Nanobody recognition of a helical surface on a Cupriavidus YbjN domain protein

A tryptophan stood out near one end of the binding site on the target, a YbjN domain-containing protein from Cupriavidus. It belonged to a helix of mixed nonpolar and charged side chains, against which a series of nanobody mutants was compared. All structures and binding effects here were predicted by a model, and experiments might show otherwise.

Target sequence: MNQYAEQFKDFLEKALADPELAAVAQPGQDFEADSFRCFALQTVYGTVLIDTSYGFVNSRFVSIVTFSWLRKLGEGDLQKAVVLTVYLNQHGAMTIDSDGSFQWAFGRDDAQDKELAWRVLGHLFMGIEAQLSRLTTSF

Starting nanobody, numbered sequentially rather than by an antibody scheme: QVQLQESGGGLVQAGGSLRLSCAASGSTLSKAIAGWYRQAPGKQREFVAISGAFLSKDAGSVKGRFTISRDNAKNTVYLQMNSLEPEDTAVYYCNVFFRFSMYWGQGTQVTVSA

Predicted starting complex, target first:
């Protein structure tokens, strides 16, 4: 189990218990196998899968949390598209952009965590909207 | 500096209609996610509707009576409220997610009399 990814999952689930956030996103059923480091979010825009991996930002080891929007194209297979990537450092801080500054600490204060959860959802929904823009303008 | 100004609230009789407006400055709504929430006295703030450029959803509690829309040329998001019931009485807030932040308006009072 990736400890930083587990801490992020706990942060997000706790924040989404707030009725304001729960209305637009809720935890879905998790997979039982922790080796996949995958869980789901049911949102007003559909299902998002959350996967975890490892990488480097500014030569520092980080956990990478990847949000993938699931879409059904016709009667074919489900497809997933990456719509948000969050980077976690070993100190319980994160960055949503690739600027490498880990300015957002989570798991310390409920009001700050609620605001941070809104930032995560906002970026997530903007990423989904960007995917929808590409679909509506394609042949 | 994103600023949001709600308008269009007021007193209305049950069964009536109102259109709320949320004028945004300092943001570009065509590149934003906008929404409406409401708060009745003694209750927590409740989701009403959300809109991006391509998708919108409303809360089940409004039973399809409310429609969110936007006019990107006026940088304004709307909430059309039909068949109003006394239980819809609340302060209505718009919010906008733009770039990296969530912004909230100051609210507009809607009062529905029996």

In the starting complex, that tryptophan, W118, met the nanobody's Y37, M102 and W104. CDR3 covered the next turns of the target helix, from R119 to M126, while CDR2 reached its far end, from E129 to T136, and a target loop bearing V44 and Y45. The framework held the target's E20 through a salt bridge from R45 and a hydrogen bond from Y37.

Per the model, the mutations K31F, A53K and F97L together probably impaired recognition of the target. In the binder, K31 had only grazed the target's M126, the backbone of A53 had hydrogen-bonded to E129, and F97 had lain across R119, G122, H123 and M126. Leucine may have covered the flat patch at that glycine less well than a ring, but the mutant could not be placed reliably. The starting nanobody remained the working design.

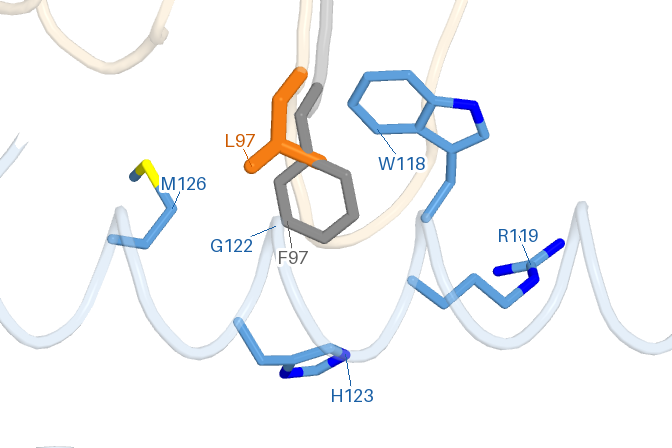
F97L beside target W118, R119, G122, H123 and M126, with the old side chain gray, the new one orange and target residues blue. Each close-up shows one of several predicted models, with close polar atoms joined by dashes; the text follows the consensus of the predictions, so the two can differ.

With F54W and K57S, the modelled complex seemed more loosely bound. The binder's F54 had rested against the target's E129, L132, S133 and T136, with a backbone hydrogen bond to E129, and its K57 had leaned on the target's V44. The new contacts were uncertain, though an oversized ring or a serine too short to reach the loop could explain the decline.

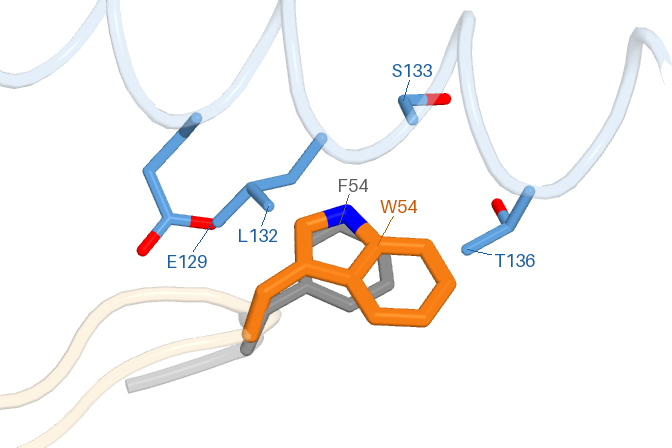
F54W among target E129, L132, S133 and T136.

With G52Y, K57I and F100E, the nanobody was predicted to rank far below the working design. The backbones of its G52 and F100 had bonded to the target's Y45 and R119, respectively, and the F100 ring had touched H123. No dependable pose emerged. Tyrosine may have crowded CDR2, although its effect could not be separated from the other two.

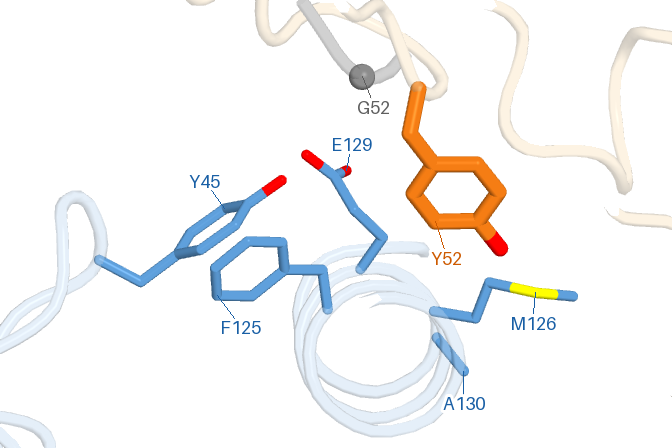
G52Y near target Y45, F125, M126 and E129.

For K31L, G52S and K57N, the model expected binding to fall sharply. The binder's G52 and K57 had both engaged the target loop at V44 and Y45, and their replacements could not be located with confidence. Serine is small, so the result hinted that position 52 needed either glycine's backbone freedom or its lack of a side chain.

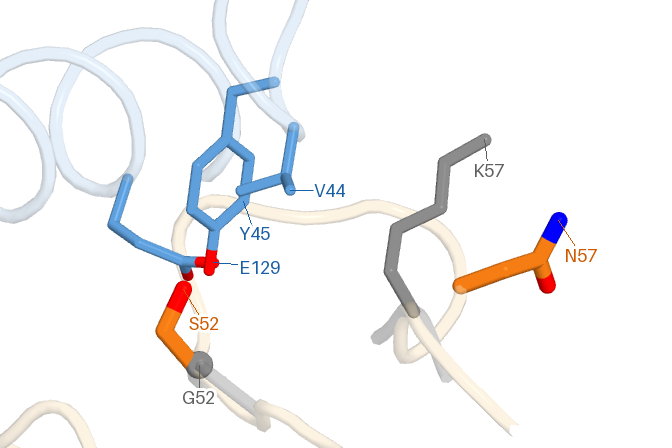
G52S and K57N, overlaid on the earlier pose, with target V44, Y45 and E129.

The combination of I33L, F97Y and F100L probably weakened recognition, according to the model. The binder's I33 had contacted the target's F125, M126 and E129, while its two phenylalanines lay earlier along the same helix. These fairly conservative mutations left no trustworthy arrangement, suggesting that side-chain shape mattered as well as nonpolar character.

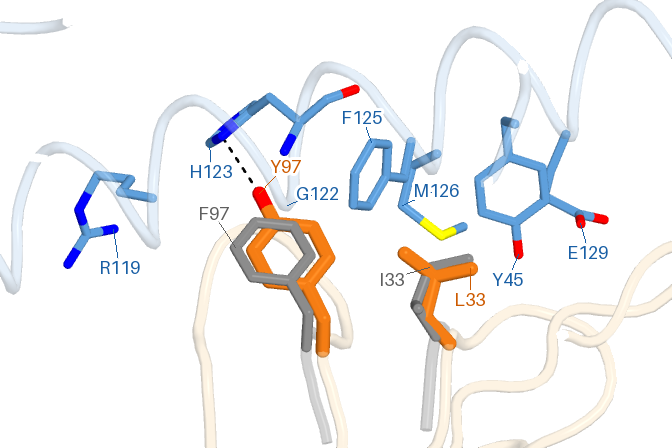
F97Y and I33L with target Y45, G122, H123, F125, M126 and E129.

With F54L and F97S, the computed complex seemed much more loosely bound. The mutant gave up two rings, one near the target's L132 and one over its G122, and had no well-defined pose. Leucine offers less surface than phenylalanine and serine far less, so two separate anchors were plausibly weakened at once.

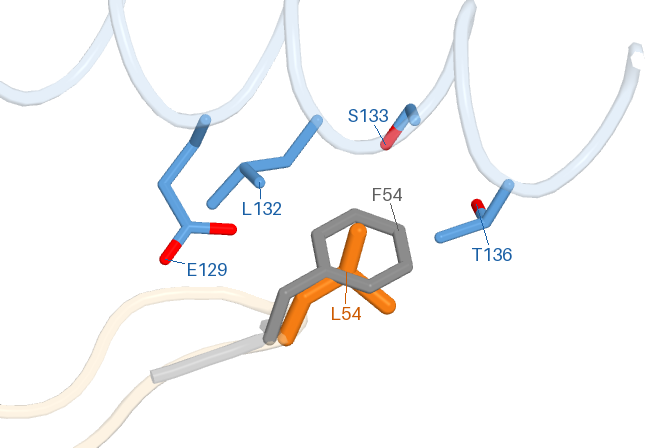
F54L beside target E129, L132, S133 and T136.

Carrying G52W and K57Y, the nanobody likely ranked far below the working design in predicted binding. Two large aromatics replaced the residues that had met the target's Y45 and V44. Where they settled was unclear, but crowding against that loop would agree with the earlier mutants at binder position 52.

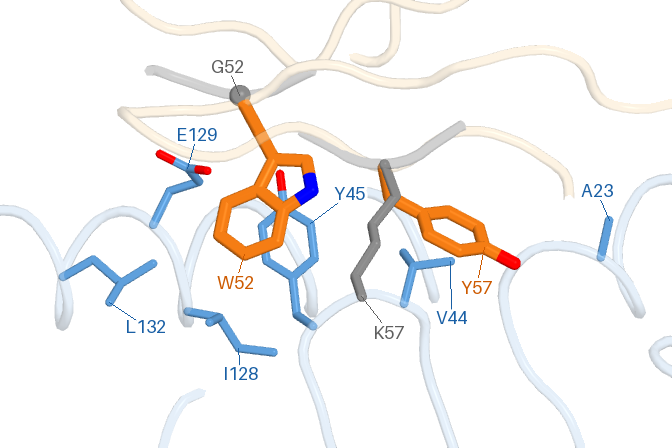
G52W and K57Y, overlaid on the earlier pose, near target V44, Y45, E129 and L132.

For F98D, S101G and M102N, the model expected binding to rise greatly. The binder's F98 had made no lasting contact, whereas D98 lightly touched the target's R119 and G122. G101 lost the serine's faint contact with R119, and N102 lay against the target's W118 as methionine had. Elsewhere, the binder's F97 gained the target's W118 and L121, and its I50 gained V24, while binder residues I33, Y37 and Q44 lost contact with E129, W118 and P19, respectively.

Aspartate may have suited the positive charge of the target's R119, and glycine may have let CDR3 seat F97 more fully, but no single mutation could be credited. All three were carried into the working design.

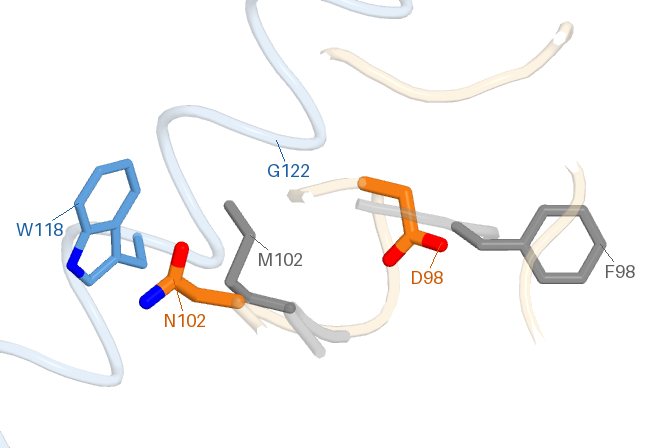
M102N and F98D with target W118 and G122.

Per the model, adding G52Y, R99N and N102L probably impaired recognition severely. In the new working design, G52 just brushed the target's Y45 and E129, R99 lay against its H123 and bonded to it through the backbone, and N102 met its W118. The mutant's contacts could not be established, though the loss again accompanied a side chain at binder position 52.

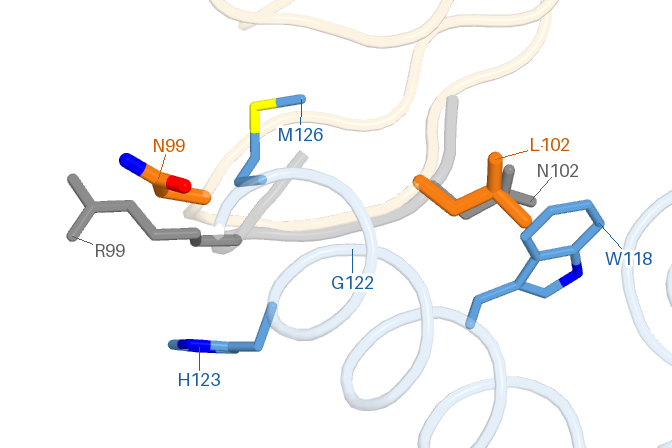
R99N and N102L, overlaid on the earlier pose, with target W118, G122, H123 and M126.

With G52I and L55F, the predicted complex seemed far looser. The binder's L55 had nestled against the target's V44 and Y45, with G52 close by. The model found no convincing placement, perhaps because both mutations added bulk where CDR2 approached the target loop.

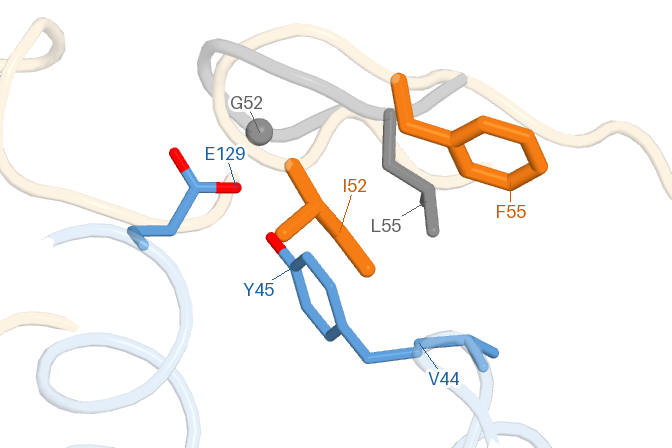
L55F and G52I, overlaid on the earlier pose, beside target V44, Y45 and E129.

The mutant with L55W and R99G likely ranked far below the working design in computed binding. Tryptophan may have been too large for leucine's place at the target's V44 and Y45, while glycine removed the side chain that had met its H123 and may have slackened CDR3. Without a reliable pose, both explanations stayed open.

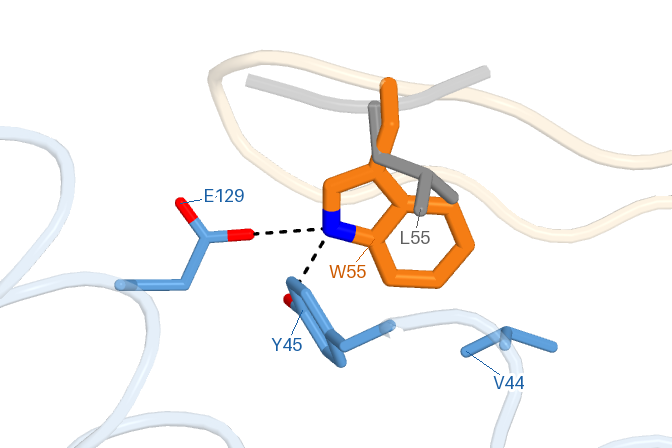
L55W near target V44, Y45 and E129.

For I50V, F54G and F100V, binding was expected to drop steeply. The binder's I50 had bridged the target's V24 and V44, its F54 had covered the helix from E129 to T136, and its F100 by now offered only a backbone bond to R119. The new geometry was unresolved, but removing the whole F54 ring seemed the likeliest cost.

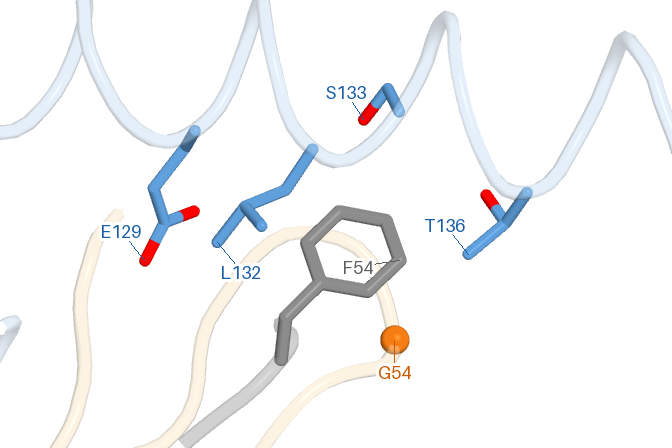
F54G with target E129, L132, S133 and T136.

Per the model, R99P and F100V probably enhanced recognition of the target. Where the binder's R99 had engaged only the target's H123, P99 fitted against G122, H123 and M126, and its backbone hydrogen bond went to R119 instead. V100 kept the backbone bond to R119 that phenylalanine had made. Proline's compact ring plausibly suited the shallow surface beside the target's glycine and stiffened CDR3. Both mutations joined the working design.

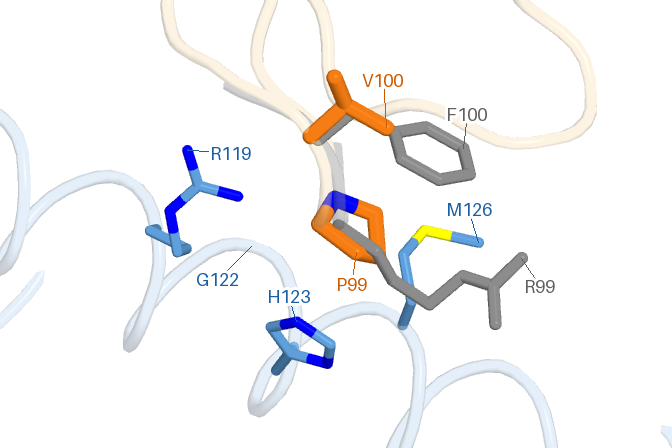
R99P and F100V against target R119, G122, H123 and M126.

With I50L, F54W and F97L, the modelled complex seemed much less tightly bound. The binder's L50 kept the target's V44 but lost V24, while W54 and L97 touched the same target residues as their predecessors. The binder's L55 also parted from V44, and its P99 lost both G122 and the bond to R119. Keeping the same neighbours apparently did not ensure the same fit, although the contacts did not reveal which mutation cost most.

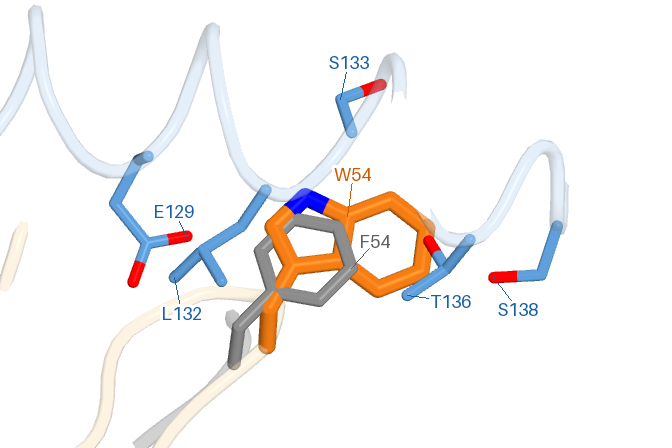
F54W alongside target E129, L132, S133, T136 and S138.

With P99G and V100F, the nanobody was predicted to rank far below the working design. G99 only skimmed the target's H123 and M126, F100 scarcely reached R119, and both backbone bonds to that arginine disappeared. Distant contacts shifted too. The binder's I50 exchanged the target's V24 for F125, its F47 gained V24 and its G52 bonded to Y45, while its Y37 and L55 no longer pressed on E20 and V44. A more flexible CDR3 may have let the whole nanobody shift on the helix, and neither mutation was kept.

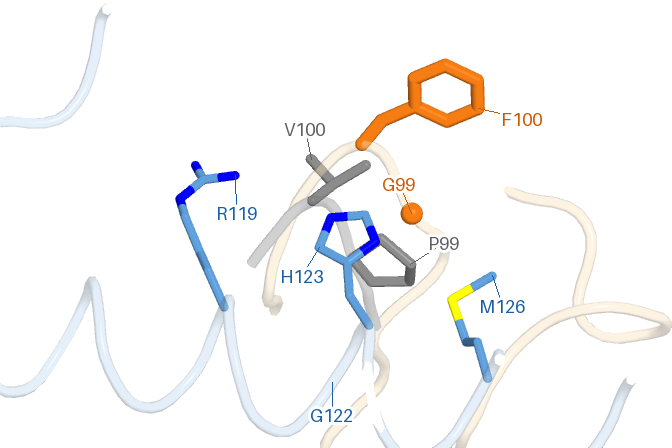
P99G and V100F with target R119, G122, H123 and M126.

The best design of the series carried F98D, R99P, F100V, S101G and M102N. It ranked far above the start in predicted binding, and its interface was modelled with confidence.

Final sequence: QVQLQESGGGLVQAGGSLRLSCAASGSTLSKAIAGWYRQAPGKQREFVAISGAFLSKDAGSVKGRFTISRDNAKNTVYLQMNSLEPEDTAVYYCNVFDPVGNYWGQGTQVTVSA

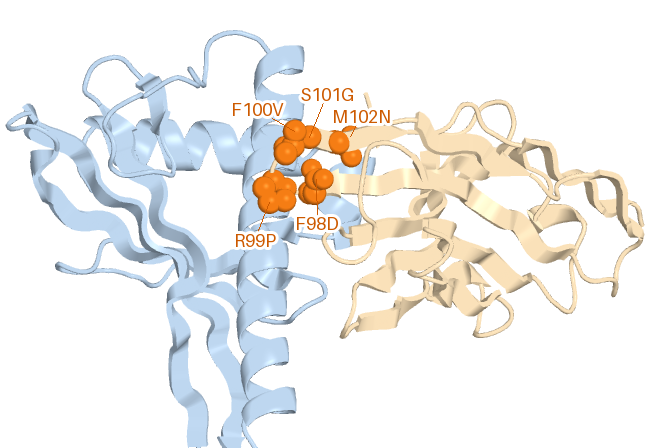
The whole final complex, with the target pale blue, the binder pale orange and side chains that differ from the start as orange spheres.

Against this target, the predictions favored two phenylalanine anchors on the binder: F97 among the target's W118, L121, G122 and F125, and F54 against its E129, L132, S133 and T136. In CDR3 they favored compact residues, with proline at 99 over the target's G122 to M126, valine at 100 keeping a backbone bond to R119, and D98, G101 and N102 as a group. In CDR2 they favored glycine at 52, with aliphatic I50 and L55 and the long K57 around the target's V44. The framework contacts of Y37, R45 and W104 with the target's E20 completed the interface but were never tested by mutation.

The predictions disfavored every mutant that put a side chain at binder position 52, replaced either anchor, or placed an aromatic at 55 or glycine at 99. Because the mutations always came in groups, these preferences were inferences, firmest at positions 52, 54 and 97, where several different replacements pointed the same way.